Mutations in a minibinder against a Bacillaceae DUF4177 domain-containing protein

Target, a DUF4177 domain-containing protein (possibly one domain of it): MRRKEFIMNYSKPKNDELISEEKGVKLDGFVLPLKDGEQIGHNEFLNKFVDFLEAEGWSYTGMSVQIDANGDSIEDIDE

Starting minibinder, 86 residues: GKKYLRFPPKERKKLIEELQKKYPGVKIDPHTTNFVYAPKNPKKAFFNLVLNNFEDEIDKGDFSEKEKKELKQIVKDYLKEWLKKQ

A model of the two together, with the target as the first chain:
């Protein structure tokens, strides 16, 4: 059974095109620091997120992007 | 070694530039990262993820259906060649 067609891009599957015998989570939102003046590096987040997924035995197929203080997409701020 | 497949920002920019050579009106966010962790067929899942993203962006553009098809084919060909190197 495939868990991988949860697409968080700008195109969605048509009716009944996405069939899964397993239930999962579709994630949409922002990851933001709680303290003023702090920032979260995109690569920092991805590395931690993948470590979490590995520990849980979960997969992910989707999109992410570095944002500035206004929520606009920018280049990664870290390595 | 990373645990996931990611479409590199440099490659995304190159692909956007290829589309723009054909149709200068192409406007696609160059910063978005597509990534895949641990599906059974990571290359196929990755191909579909990135292709769907570009197709959605192309479909938003002010292009004819013929122009949209041409742009989408450029994306498919680019991704196939890039994935062979991975």
């Amino acid at each position: 059974m495939r868990r991988k067609e949860f697409i968080m891009n700008y195109s969605k599957p048509k009716n009944d095109e996405l069939i899964s015998e397993e239930k999962g989570v579709k994630l949409d939102g922002f990851v933001l620091p709680l303290k003023d003046g702090e920032q979260i590096g995109h690569n920092e987040f991805l590395n931690k997120f993948v470590d979490f997924l590995e520990a849980e035995g979960w997969s992910y197929t989707g999109m992410s992007v570095q944002i500035d203080a206004n929520g606009d997409s920018i280049e990664d701020i870290d390595e | 070694g990373k645990k996931y497949l990611r479409f590199p920002p440099k490659e995304r920019k190159k692909l956007i530039e290829e589309l723009q050579k054909k149709y200068p009106g192409v406007k696609i966010d160059p910063h978005t990262t597509n990534f895949v962790y641990a599906p059974k067929n990571p290359k196929k899942a990755f191909f579909n993820l990135v292709l769907n993203n570009f197709e959605d962006e192309i479909d938003k553009g002010d292009f004819s259906e013929k122009e949209k098809k041409e742009l989408k084919q450029i994306v498919k060909d680019y991704l196939k060649e890039w994935l062979k190197k991975q």

The site combined a target strand, a helical face and a loop. Binder T33, F35 and Y37 paired with the strand through backbone hydrogen bonds to target S64, G62 and Y60. The rings of binder Y4, F35 and Y37 covered the helical face, which included target L46, F49, V50 and L53, while binder D29 and H31 met the target loop at S73 to E75.

All structures and binding effects described here were predicted by a model, and none is an experimental finding. Each mutant was made from, and compared with, the best design up to that point, called the template.

1. With H31->S, the binder was predicted to bind the target less tightly. In the template, this loop histidine lay against target S73, I74 and E75. The mutant could not be placed reliably on the target, but serine was probably too short to cover the same surface.

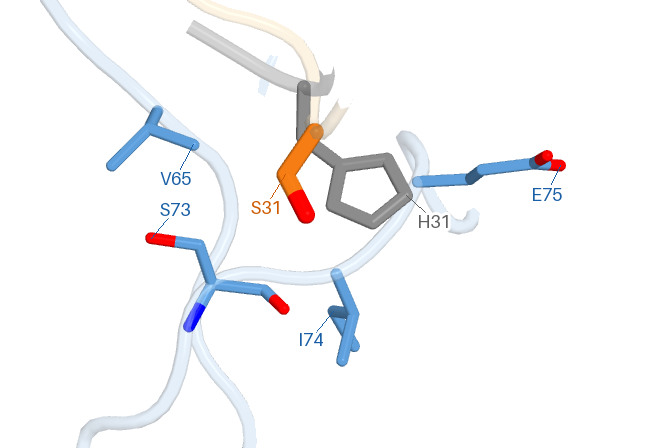
H31->S, with the mutant overlaid on the template's pose, showing the old side chain in gray, the new in orange and target V65, S73, I74 and E75 in blue. In every panel, a dashed line is a polar contact in that particular model; the description keeps to bonds found in a majority of the models.

2. As for H31->N, the binder ended up binding about as well as before in the model. Asparagine kept the contacts with target I74 and E75 and lost the one with S73. Its flat, polar amide may have stood in for part of the histidine ring. The template kept H31.

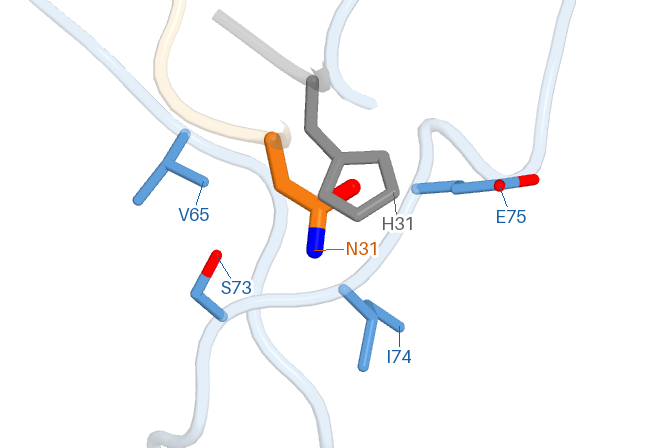
H31->N beside target V65, S73, I74 and E75.

3. For the A38->L mutant, the predicted strength of binding shrank. Binder A38, in the loop just past the pairing strand, had only grazed target S59. There may have been too little room for leucine, although no dependable model of the mutant complex emerged to confirm a clash.

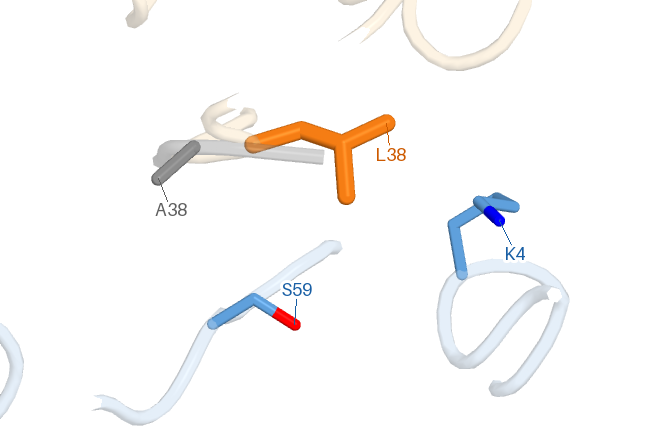
A38->L, overlaid on the template's pose, with target K4 and S59.

4. With D29->Y and N52->Y, the binder appeared in the model to bind less tightly. Binder D29 had hydrogen-bonded from its loop to target S73, whereas N52, in the binder's second helix, had no lasting contact. The mutant's placement was uncertain. Replacing the hydrogen-bonding carboxylate was a plausible cost, but either tyrosine could have been responsible.

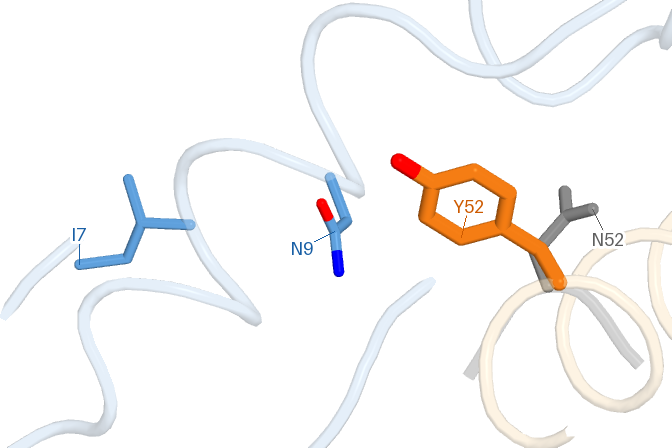
N52->Y with target I7 and N9.

5. As for N52->H and N53->L, the binder ended up with worse predicted binding. Of these neighbors in the second helix, only N53 had rested against the target, at M63. Leucine would ordinarily suit a methionine partner, but the mutant gave no trustworthy complex, and the contacts did not explain the loss.

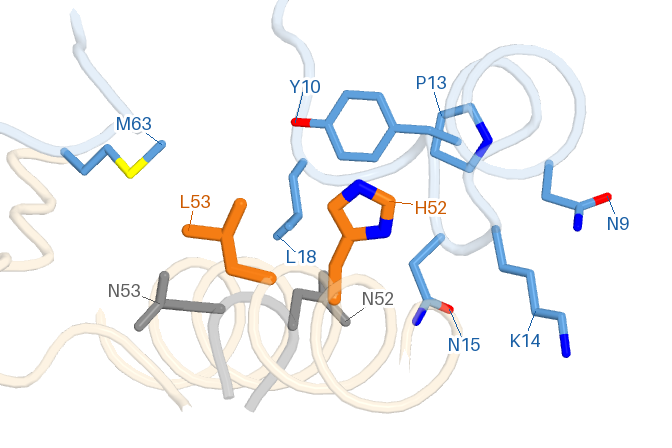
N52->H and N53->L among target residues including N9, Y10, L18 and M63.

6. For the mutant with N34->Y and Y37->W, the computed strength of binding persisted. Both strand positions kept their partners: binder Y34 touched target M63, and binder W37 covered target V50, L53 and E54 while holding its backbone bond to Y60. As the binder shifted, its F35 reached target V50 and its K40 formed a salt bridge with target E22, but its K3 lost the bridge to target D51 and its packing against V50 and E54. These gains and losses may have cancelled. Neither mutation was kept.

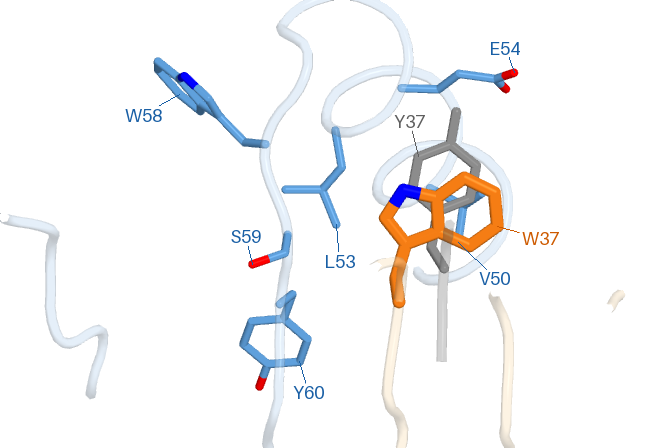
Y37->W with target V50, L53, E54, W58, S59 and Y60.

7. With H31->T and D56->N, the binder was expected to hold the target less tightly. Binder D56, in the second helix, had made no persistent contact, so suspicion fell on the short, branched threonine replacing the ring against target S73 to E75. The two mutations were not separated, however, and the mutant's contacts were unresolved.

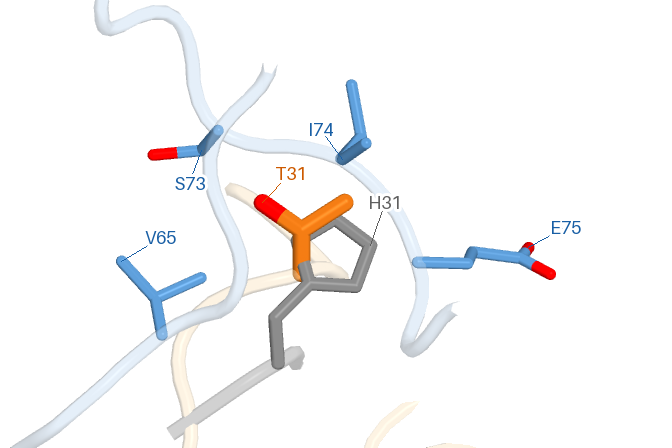
H31->T beside target V65, S73, I74 and E75.

8. As for H31->E, the binder ended up binding worse in the model. No convincing bound arrangement was found. In the histidine's place, glutamate would have brought a negative charge next to target E75, making repulsion a reasonable inference, though charge could not explain the earlier loss with serine.

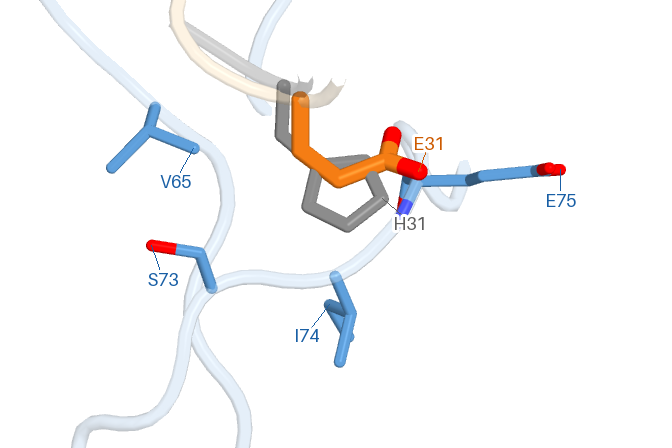
H31->E beside target V65, S73, I74 and E75.

9. For the H31->R mutant, the modelled strength of binding shrank. Arginine could in principle have paired with target E75, but the complex was too uncertain to show such a bridge. With both charges disfavored, fit against the target loop seemed to matter more than electrostatics.

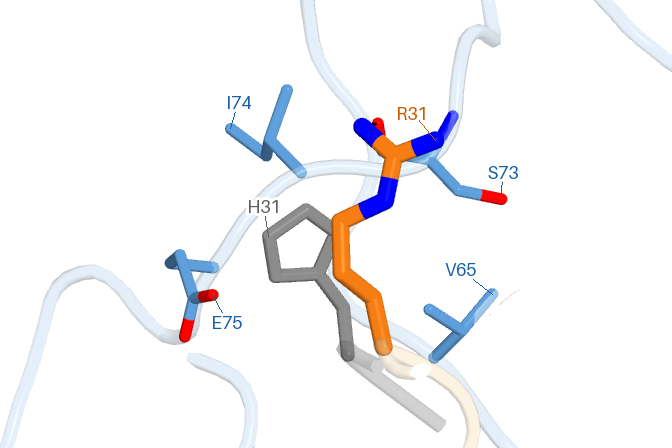
H31->R beside target V65, S73, I74 and E75.

10. With Y37->W and N53->Q, the binder was predicted to bind less tightly. Binder Y37 had covered target V50, L53 and E54, and binder N53 had touched target M63; the new contacts could not be established. Tryptophan had been tolerated in mutant 6, which pointed toward the longer glutamine, but it had been paired with a different mutation there.

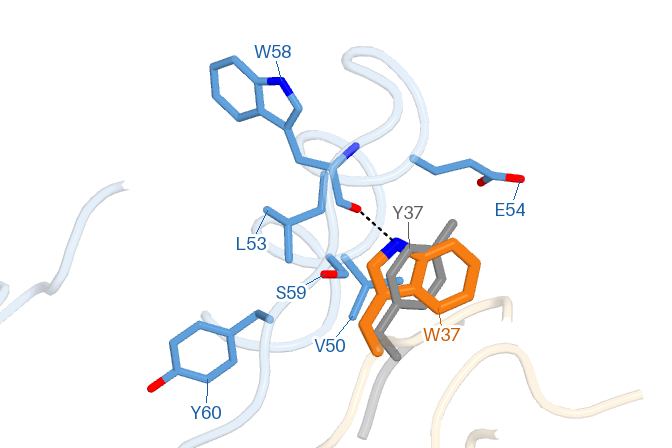
Y37->W with target V50, L53, E54, W58, S59 and Y60.

11. As for N53->I, the binder ended up with weaker computed binding. This single mutation isolated the helix position that had met target M63, and it left the binder without a well-defined position on the target. Extra hydrophobicity was evidently not enough, perhaps because a side chain branching close to the backbone fitted poorly there.

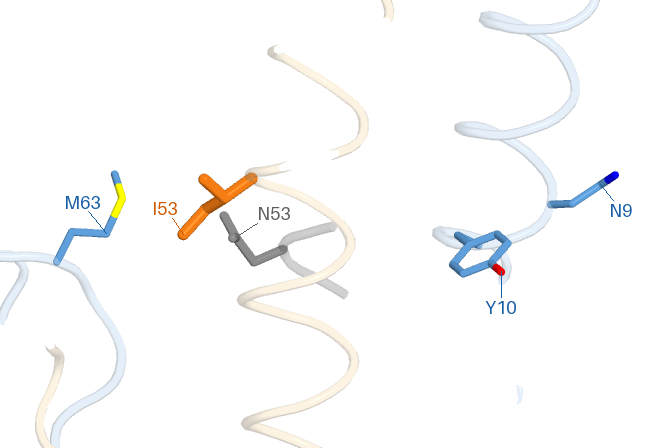
N53->I with target N9, Y10 and M63.

12. For the H31->I mutant, the predicted strength of binding fell. Isoleucine offered a nonpolar partner for target I74, yet no reliable complex resulted. Only asparagine had matched histidine here, suggesting that the target loop suited a flat, polar side chain of moderate size.

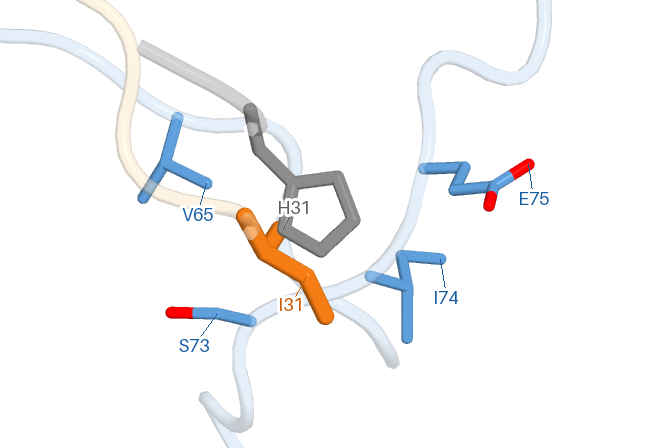
H31->I beside target V65, S73, I74 and E75.

13. With R6->I and E57->T, the binder appeared in the model to bind less tightly. Binder R6, in a loop, had hydrogen-bonded to target N43, leaned on L46 and formed a salt bridge with D76. Binder E57, in the second helix, had no regular partner. Isoleucine could supply neither of arginine's polar interactions, a likely cost, although the mutant's placement was unclear and neither mutation was tested alone. The starting design remained the template.

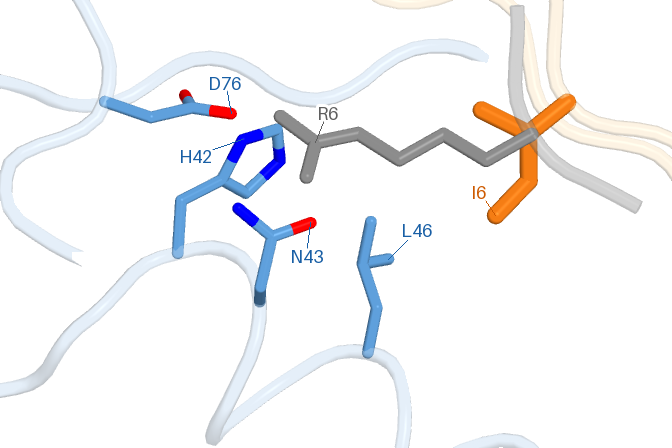
R6->I with target H42, N43, L46 and D76.

14. As for T33->Q, the binder ended up with far better predicted binding. Threonine, at the start of the pairing strand, had touched target H42 and made a backbone bond with S64. Glutamine kept both interactions and added hydrogen bonds to target H42 and D76 as the binder shifted. Its greater length probably brought the amide to partners that the threonine hydroxyl could not reach. This mutant became the template.

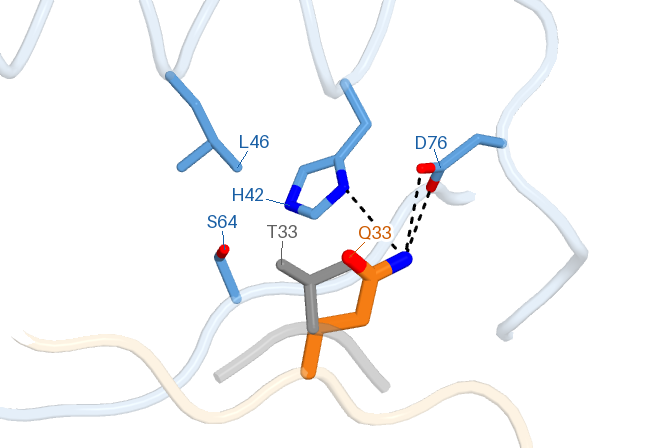
T33->Q with target H42, L46, S64 and D76.

15. For the F35->Y mutant, the computed strength of binding grew. The ring, in the middle of the binder strand, stayed against target L46 and Y60, and the backbone bond to G62 held. It left target F49, met M63 and S64, and gained a hydrogen bond to S64. The binder moved, and its N34 and N53 no longer sat firmly against target M63. The added hydroxyl plausibly outweighed those losses by giving the ring a polar anchor. The mutation was carried forward.

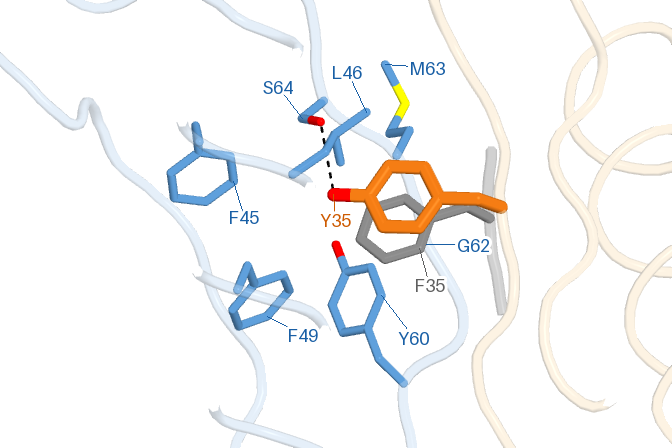
F35->Y among target F45, L46, F49, Y60, G62, M63 and S64.

16. With K3->R and E17->K, the binder was predicted to bind more tightly. Binder K3 had engaged the target helix in the starting design but had no stable contact in the current template. With the binder repositioned, R3 reached from its loop to lie on target V50 and form salt bridges with D51 and E54, an acidic pair well suited to a broad guanidinium group. Binder position 17, in the first helix, had no lasting contact before or after. Arginine was thus the likelier contributor, though the charge reversal could have helped from a distance. Both mutations entered the template.

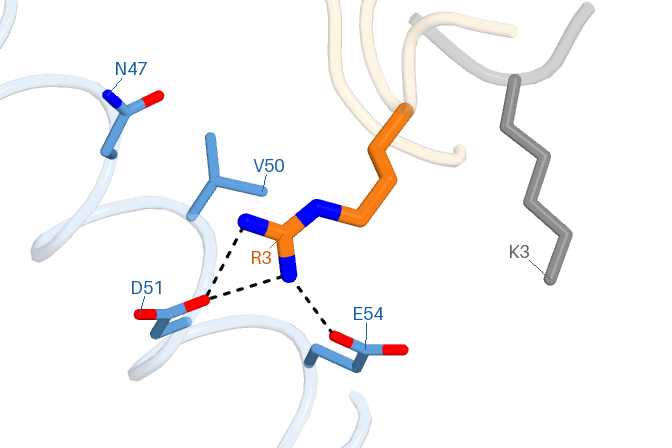
K3->R, with the previous binder overlaid on the new pose, beside target N47, V50, D51 and E54.

17. As for N34->F, the binder ended up binding far worse in the model. This strand asparagine had only brushed target G62 and M63. Phenylalanine settled against M63, but the binder shifted, its R6 left target L46, and its K40 lost the salt bridge to target E22 that this template had. The local gain seemed to cost contacts elsewhere. Tyrosine had been tolerated here in mutant 6, so the penalty for a ring may have depended on the surrounding sequence.

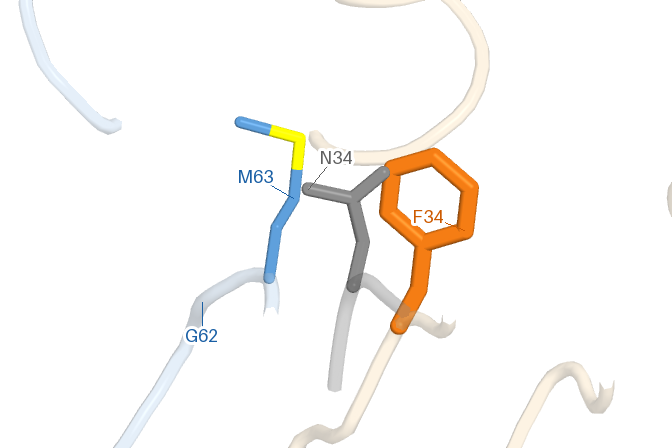
N34->F with target G62 and M63.

18. For the mutant with R6->T and K76->P, the predicted strength of binding shrank sharply. Binder R6 had hydrogen-bonded to target N43 and touched L46, while K76, in the binder's third helix, had skimmed target K12. Neither replacement kept a steady contact. The binder moved, and its Q33 lost both its packing against target H42 and its hydrogen bond to D76. Threonine's short reach and proline's tendency to break helices could each have contributed.

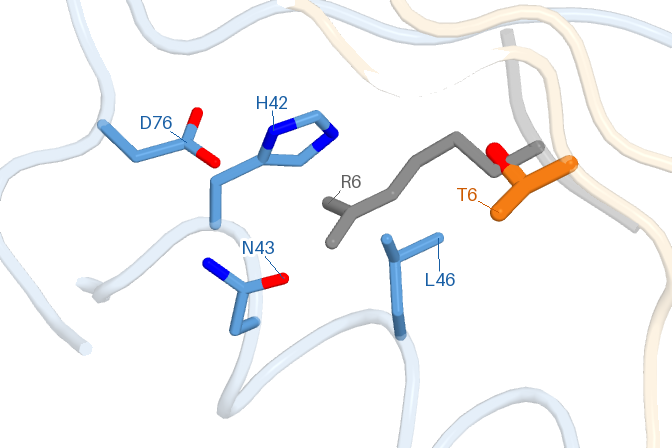
R6->T with target H42, N43, L46 and D76.

19. With V36->Q and F47->M, the binder was expected to bind much less tightly. On the binder strand, glutamine still touched target T61, as valine had. In the binder's second helix, methionine lost the contact that F47 had made with target M8, and the complex rearranged. Losing that aromatic contact, or valine's preference for a strand, may have explained the drop; the two effects could not be separated.

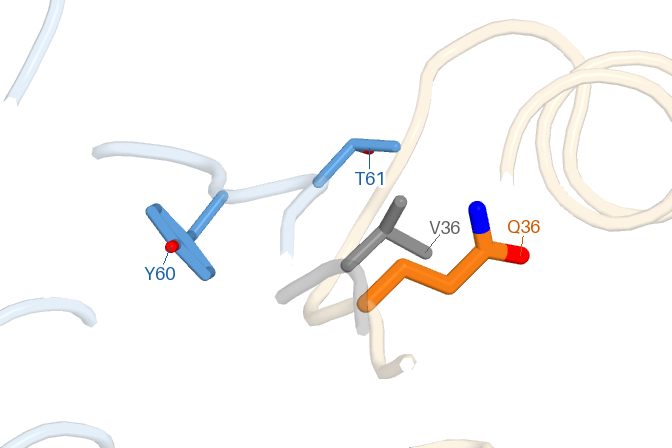
V36->Q with target Y60 and T61.

The best design overall was mutant 16, which carried K3->R, E17->K, T33->Q and F35->Y and was predicted to bind far better than the starting design.

Final sequence: GKRYLRFPPKERKKLIKELQKKYPGVKIDPHTQNYVYAPKNPKKAFFNLVLNNFEDEIDKGDFSEKEKKELKQIVKDYLKEWLKKQ

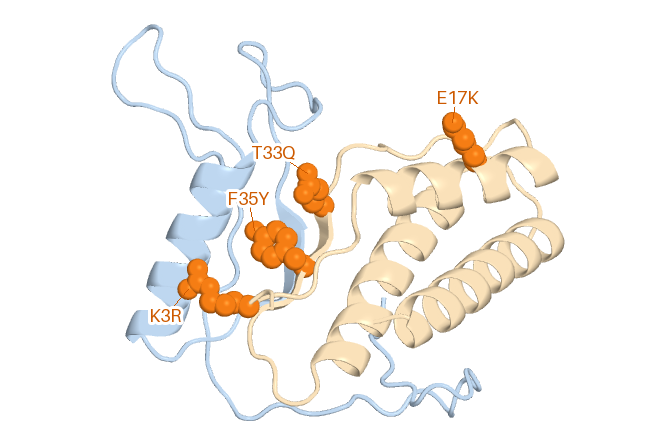
The whole final complex, with the target in pale blue, the binder in pale orange and side chains that differ from the start as orange spheres.

The predictions favored a binder strand paired with target Y60, G62 and S64, carrying side chains that reached beyond the backbone pairing. The largest gain came from glutamine at binder position 33, long enough to hydrogen-bond to target D76 while lying against H42. Binder position 35 favored tyrosine, which combined packing against target L46, Y60 and M63 with a hydrogen bond to S64. An aromatic ring at binder position 37 covered target V50, L53, E54 and W58.

Around the strand, the favored design met the target's acids with basic residues: binder R3 with target D51 and E54, binder K13 with target E75, and binder K40 with target E22. It retained binder R6 against target N43 and L46, and the binder's nonpolar V36, F47 and L49 against target T61, M8 and G62. At the target's S73 to E75 loop, it kept binder D29 and H31, with asparagine the only tolerated substitute tried for the histidine.

The predictions disfavored serine, isoleucine or a charged replacement at binder position 31, leucine at 38, isoleucine at 53 and, in the final background, phenylalanine at 34. Double mutants that replaced binder R6, D29, or V36 and F47 also fared worse, though the blame could not be assigned to one position. Overall, the model favored added polar interactions that preserved the strand pairing over added hydrophobic bulk.